Designing a minibinder against a Dissulfurispira thermophila nucleotidyltransferase domain protein

The starting design is a 67-residue minibinder that lays two helices and a loop against a mostly helical face of its target, the polymerase beta nucleotidyltransferase domain-containing protein of Dissulfurispira thermophila.

Target sequence: MPDKVDIFRHMKDNLSSAEIPAEIVAVYLYGSALEGRLRGDSDIDIAILPSPNVAEDDVLRLISIMEDIVTKKAKEIGLNNKVSVFNLKGRLVSVLLQYSVISNGSLIYELQQLRPYRRAFENYVKSEYFDFIPYYRELTEIRHGKAEV

Starting design: MITRKEMRELFKKAFEEFKKHPSNLEKFEKAMNKYMAISARLLSDDEEVDEADYQAFLAAVEAVVKQ

A model of the two together, with the target as the first chain:
């Protein structure tokens, strides 16, 4: 499949601290683009981890900047897909979504000075996910099995 | 105020009450969703939960346990 440029490698090789706002600790690629199954109607799915000092309202500006950056990088390899960026620490983001991004996605950029913060974030998300998953599984069985109490 | 660790213990108690009365599935789901969203904003067990978040979570837990 040499006729498709690997968007993961392109992004990883071409995102740098010169372009990325200093308030962004990490950027992840996830979803269909990561697995080489990007369709013309699919989004390029991006998640960002902002630094701990950034207020949520300020993150909206960072999202817009990242959308522009990733859109330009995608166009460099012939992709015009819509770019979807979200804040991993956003008010509506659950631990399940956080875990999916860090487990199934790939890190395409990190601010090296804050690598310990990123690692702590990932470790906390994994720990919380594994503490929570037994309850989620039991709830799912009750819902599908018509709750045998 | 409550920490993430203490909030998790309240969640566990709500789950045990829900198992006694499974007709409360939708109420328990609401409490679970609030727990997950609040926990996602924290970075450690010792971090205190925002007061508005705690009150919303507590209200959801009470709806499960009061039957």
């Amino acid at each position: 499949m040499p006729d498709k440029v690997d968007i993961f490698r392109h992004m990883k090789d071409n995102l740098s601290s010169a372009e990325i706002p200093a308030e962004i600790v990490a950027v992840y690629l996830y979803g269909s683009a990561l697995e080489g199954r990007l369709r013309g109607d699919s989004d390029i799915d991006i998640a960002i981890l902002p630094s701990p000092n950034v207020a949520e309202d300020d993150v909206l500006r960072l999202i817009s900047i990242m959308e522009d950056i990733v859109t330009k990088k995608a166009k460099e390899i012939g992709l015009n897909n819509k770019v979807s960026v979200f804040n991993l620490k956003g008010r509506l983001v659950s631990v399940l979504l956080q875990y999916s991004v860090i487990s199934n996605g790939s890190l395409i950029y990190e601010l090296q000075q804050l690598r310990p913060y990123r690692r702590a974030f990932e470790n906390y998300v994994k720990s919380e996910y594994f503490d929570f998953i037994p309850y989620y599984r039991e709830l799912t069985e009750i819902r599908h099995g018509k709750a045998e109490v | 105020m409550i920490t993430r660790k203490e909030m998790r213990e309240l969640f566990k108690k709500a789950f045990e009450e829900f198992k006694k009365h499974p007709s409360n599935l939708e109420k328990f789901e609401k409490a679970m969703n609030k727990y997950m969203a609040i926990s996602a904003r924290l970075l450690s067990d010792d971090e205190e939960v925002d007061e508005a978040d705690y009150q919303a979570f507590l209200a959801a837990v009470e709806a499960v346990v009061k039957q």

The binder's F11, F15 and F18 in helix 1 and L25, F28, M32 and M36 in helix 2 cover a hydrophobic strip that includes the target's F132, Y135, Y136 and L139. The end of helix 2 and the following loop sit by the target's K89, V95 and Y124. Edits always name binder residues, and residues numbered above 67 belong to the target. All structures and outcomes are computed predictions, not measurements. Each variant is compared with the working design, the best so far.

1. Does F11W+F15T+P22I retain, exceed or fall short of the starting design's predicted binding? It falls short. F11 and F15 originally rest against the target's F132, Y135 and E138, while P22 has no stable partner. The variant cannot be placed reliably, but threonine may cover too little of Y135, or tryptophan may crowd it.

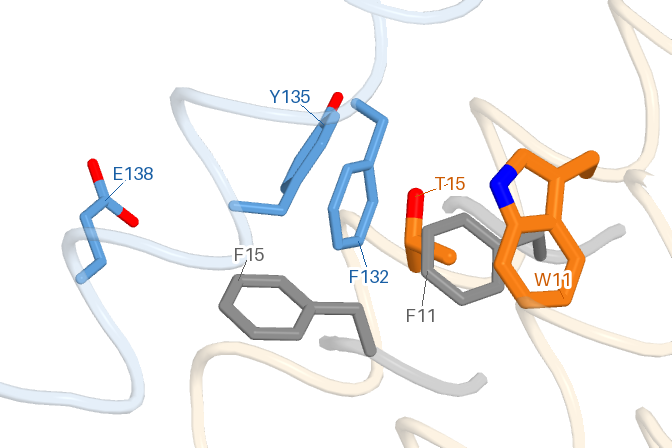
F15T and F11W beside the target's F132, Y135 and E138, with old side chains gray, new ones orange and target residues blue. Dashes in these pictures mark polar contacts in a single prediction; some don't hold up in repeat predictions, and the text doesn't count them.

2. How does F15R+P22Y fare against the target? It is predicted to fare worse. Arginine puts a charge where a phenyl ring lay on Y135. Losing that nonpolar cover is a plausible cost, though no dependable structure confirms it.

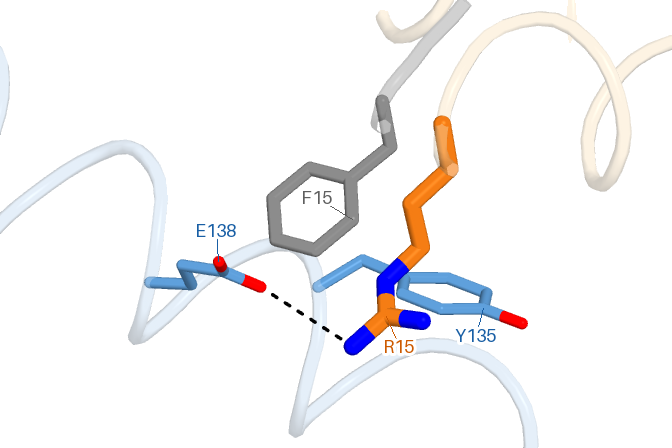
F15R near the target's Y135 and E138.

3. Is F11M+S39T a help, a hindrance or neither? A hindrance, by prediction. S39, late in helix 2, hydrogen-bonds to Y124 and E128, and F11 meets F132 and Y135. The new arrangement is uncertain, but branched threonine may fit serine's place poorly.

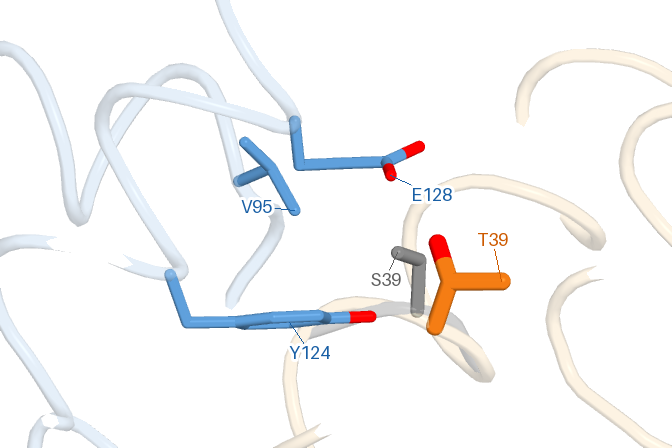
S39T overlaid on the earlier pose, with the target's V95, Y124 and E128.

4. Does M36Y+S39I+L43K match, beat or trail the working design? It trails in predicted binding. M36 originally nestles against L96 and F132, and L43 against Y117 and F121. Added bulk at 36 and 39 could hold helix 2 away, although the variant's placement is unresolved.

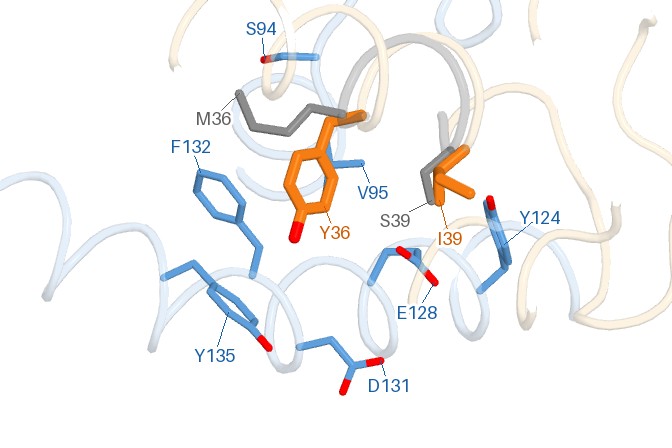
M36Y and S39I among the target's V95, Y124, E128 and F132.

5. How does R4L+A40Y+D45A compare? It is modelled as worse. Leucine cannot keep R4's salt bridge to E128, and tyrosine may overfill A40's spot against S94 and V95. D45 only grazes Y124 beforehand. With no trustworthy new pose, these reasons remain guesses.

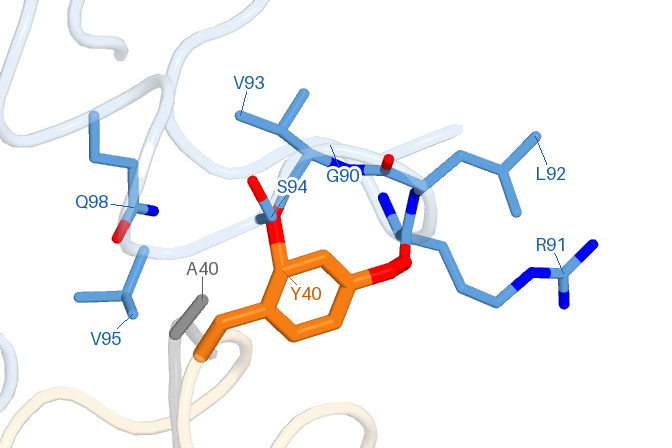
A40Y beside the target's S94, V95 and Q98.

6. What is the verdict on K19V+R41K? A predicted hindrance. K19 only brushes E138, whereas R41 hydrogen-bonds to the backbone of R91. Shorter lysine might miss that bond, but the modelled complex is too uncertain to tell.

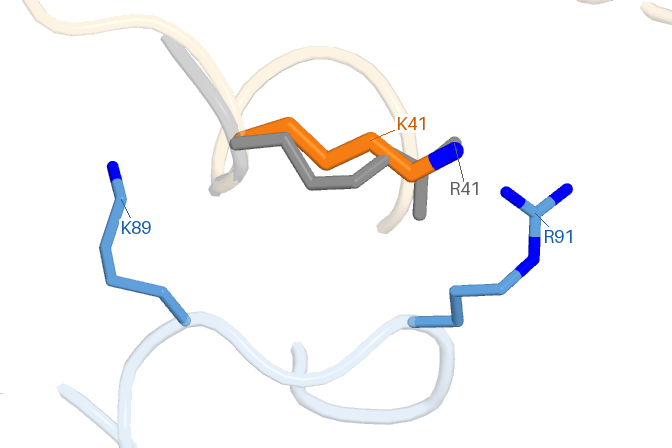
R41K overlaid on the earlier pose, with the target's K89 and R91.

7. Does F18I+E29K+A40G keep, raise or lower predicted binding? It lowers it. F18 normally covers L139 and I142, E29 pairs with R143, and A40 touches S94 and V95. No reliable pose emerges, but lysine could repel R143 and glycine could loosen the helix.

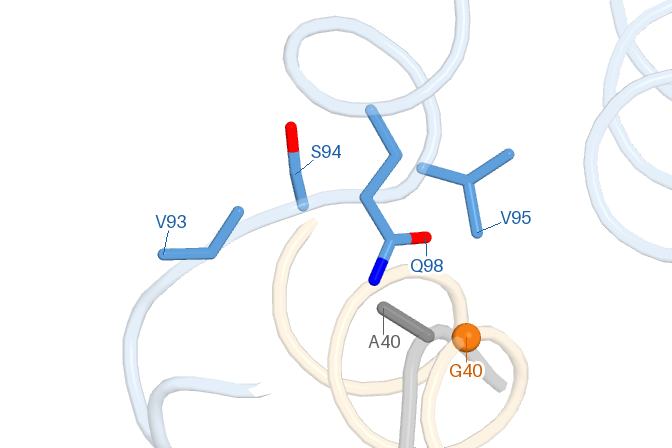
A40G near the target's V93, S94, V95 and Q98.

8. How does R4K+A37L+L43N fare? Far better, by prediction, and it becomes the working design. A37 hardly reaches V93, but leucine lies against L92, V93 and S94 in a target loop. N43 keeps contact with Y117 and adds a hydrogen bond to K89, while K4 preserves the E128 salt bridge. Together these gains seem to outweigh the hydrogen bonds to E128 that Y35 and S39 lose here.

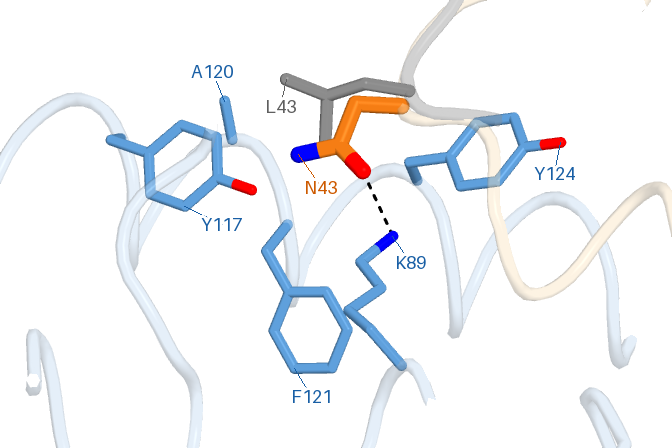
L43N among the target's K89, Y117, F121 and Y124.

9. Does K27H+F28M help, hinder or do neither? It is predicted to help, and both edits carry forward. Position 27 stays without a steady partner, and methionine meets L139 as phenylalanine did. Elsewhere K12 gains a salt bridge to D131, F15 reaches L139 and M32 reaches Y135, so a more flexible side chain at 28 may let the helices settle.

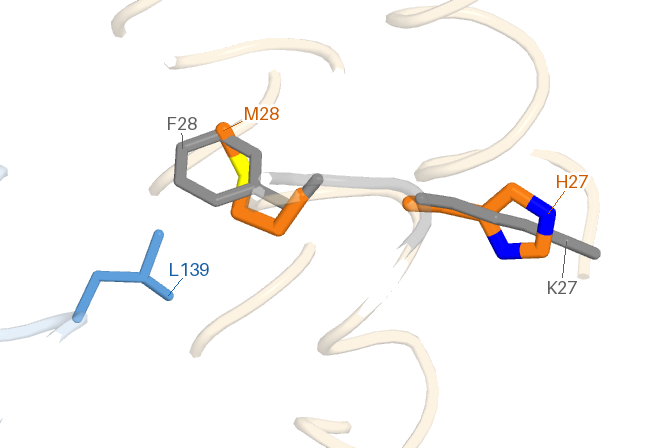
F28M and K27H with the target's L139.

10. Does K4S+K12V+F15Y retain, exceed or fall short of the working design's predicted binding? It roughly retains it, and the edits are not kept. Y15 preserves the ring's packing and hydrogen-bonds to E138, while S4 bonds to Y124. These gains may offset the salt bridges lost from K4 to E128 and from R8 and K12 to D131.

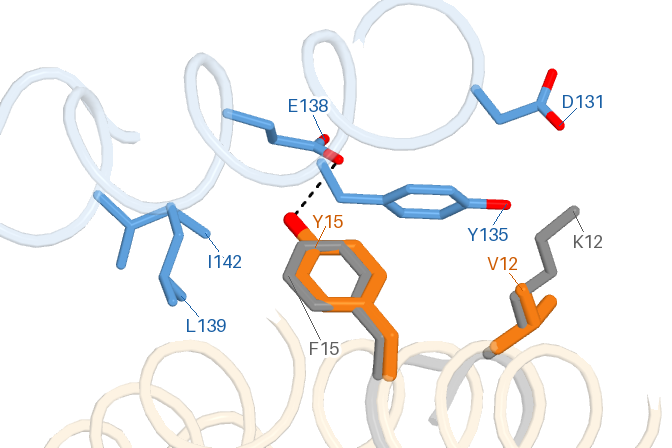
F15Y and K12V near the target's D131, Y135, E138 and L139.

11. How does F18G+K19Y+M36H do against the target? It is computed to do far worse. Glycine gives up F18's contact with L139 and I142, and Y19 reaches I142 but forfeits a salt bridge to E138. H36 loses L96 and the backbone hydrogen bond to V95. Thinner hydrophobic cover from both helices probably contributes.

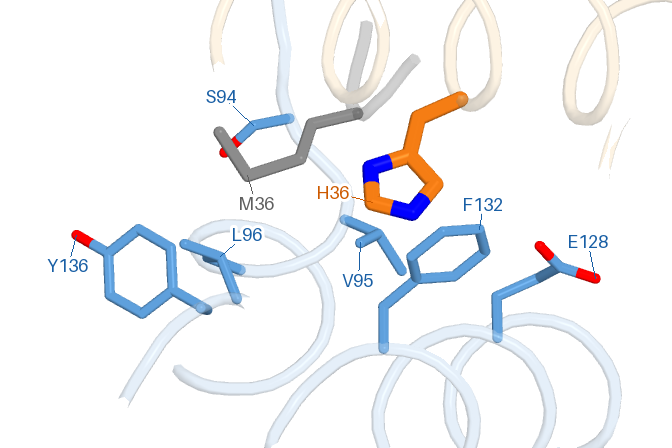
M36H among the target's V95, L96, F132 and Y136.

12. Is L25Q+M28D+S39G a help, a hindrance or neither? A large predicted hindrance. L25 and M28 both lean on L139, and S39's backbone bonds to Y124. The variant finds no convincing placement, perhaps because polar groups, especially charged aspartate, are costly to bury against leucine.

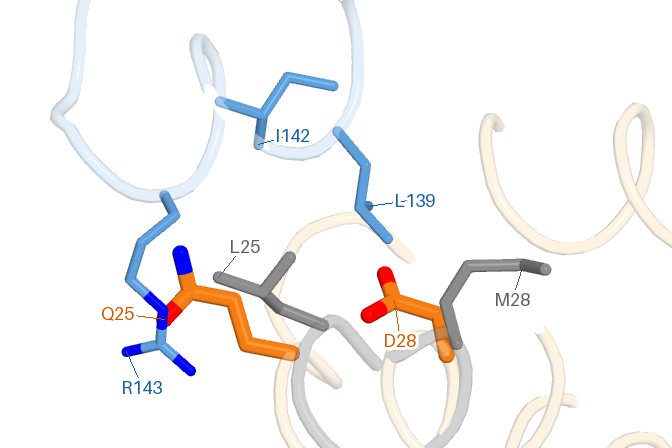
L25Q and M28D overlaid on the earlier pose, with the target's L139, I142 and R143.

13. Does L25F+E29D+L42R match, beat or trail the working design? It is predicted to trail. F25 keeps leucine's partners, and R42 adds contact with Y124. Shorter D29, however, loses the R143 salt bridge and most contact with L139. That may be the cost, though F15 also leaves L139 and S39 loses its bond to Y124.

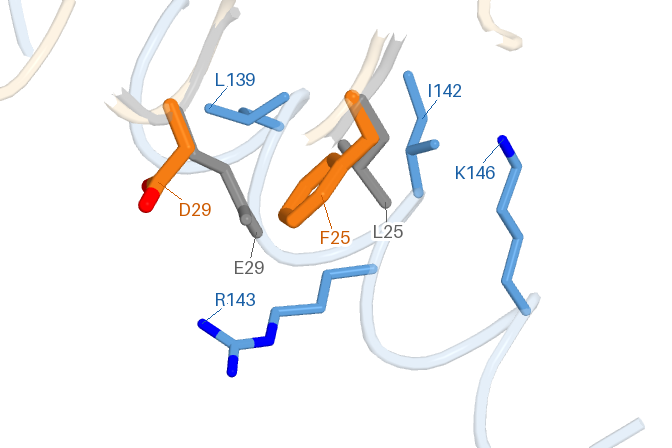
L25F and E29D beside the target's L139, I142 and R143.

14. How does K12A+R41E+N43R compare? It comes out worse in prediction. The salt bridges from K12 and R8 to D131 disappear, and R43 lacks asparagine's hydrogen bonds to K89 and Y117. Position 41 only skims the target before and after, so the lost polar contacts are the likelier explanation.

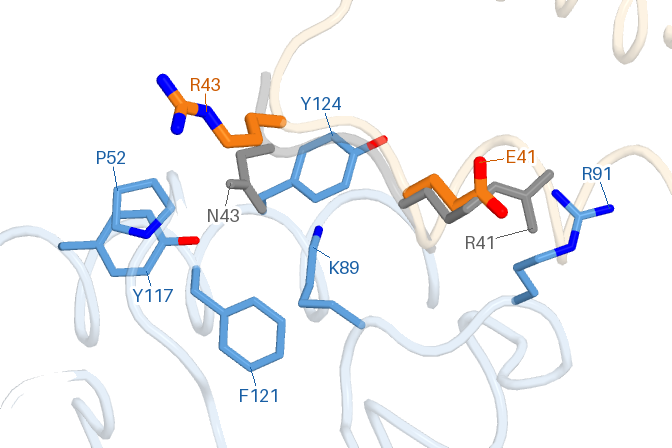
N43R and R41E near the target's K89, R91, Y117 and Y124.

15. What is the verdict on K19A+L37F+S39H? A large hindrance to predicted binding. A19 drops the E138 salt bridge, while F37 still covers the target loop. H39 bonds to E128 instead of Y124, and A40 and L42 lose their backbone bonds to K89, suggesting that extra bulk displaces the end of helix 2.

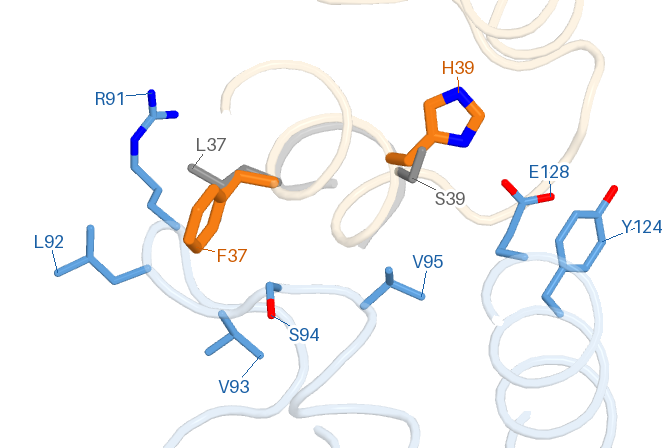
L37F and S39H with the target's L92, V93, S94, Y124 and E128.

16. Does F11I+L42Y+D45Y retain, exceed or fall short of the working design's predicted binding? It exceeds it, and all three edits are kept. D45 holds a negative charge near E128, whereas Y45 lies against Y124, S127 and E128 and hydrogen-bonds to S127 and E128. I11 keeps F132 but not Y135, and Y42 preserves the backbone bond to K89. Replacing repulsion with contact at 45 is a likely contributor, though no variant isolates it.

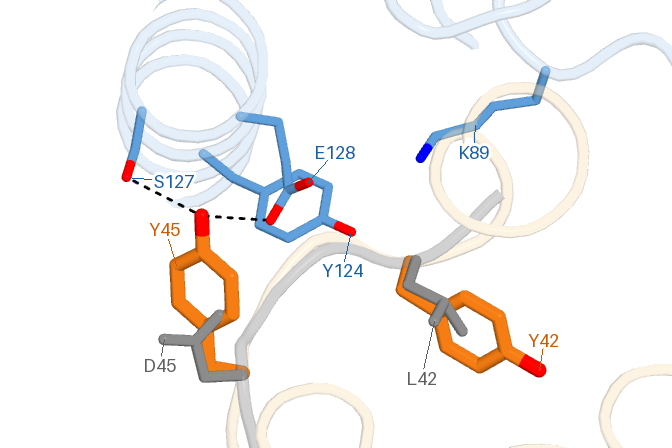
D45Y and L42Y beside the target's K89, Y124, S127 and E128.

17. How does R8E+L37Q fare? About equally, by prediction, so the working design stands. E8 trades the D131 salt bridge for like charges nearby but still touches F132. Q37 swaps packing against L92 for a hydrogen bond to its backbone, and R41 bonds to R91's backbone. The contacts do not fully explain why the charge reversal is tolerated.

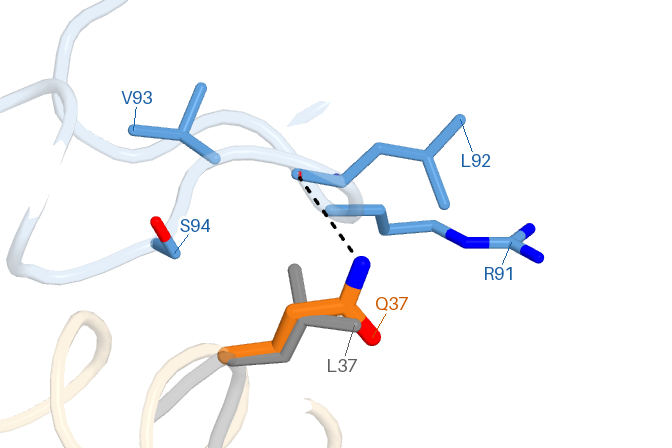
L37Q beside the target's R91, L92, V93 and S94.

The best design overall comes from variant 16. It carries R4K+F11I+K27H+F28M+A37L+L42Y+L43N+D45Y and is predicted to bind far better than the start.

Final design: MITKKEMRELIKKAFEEFKKHPSNLEHMEKAMNKYMLISARYNSYDEEVDEADYQAFLAAVEAVVKQ

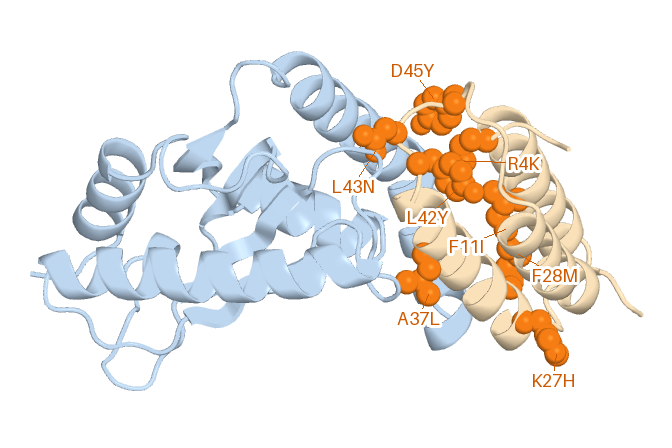
The final complex, with the target pale blue, the binder pale orange and side chains that differ from the start as orange spheres.

Because every variant combines edits, the preferences at single positions are inferences. The predictions favor hydrophobic cover over the target's strip from F132 to I142: isoleucine at binder position 11, aromatic rings at 15 and 18, leucine at 25, and methionines at 28, 32 and 36. Along its edge they favor glutamate at 29 to reach R143. Positive residues at 4, 8, 12 and 19 complement E128, D131 and E138, although those at 4, 8 and 12 can be traded away in some combinations.

Around the end of helix 2, the predictions favor small serine and alanine at 39 and 40, with the binder's backbone close to K89. They also favor leucine or glutamine at 37 to reach the L92 loop, asparagine at 43 to bond with K89 and Y117, and tyrosine at 45 against Y124, S127 and E128. They argue against bulk or glycine at 39 and 40, stripping the rings from 15 and 18, and placing polar or charged side chains at 25 and 28 against L139.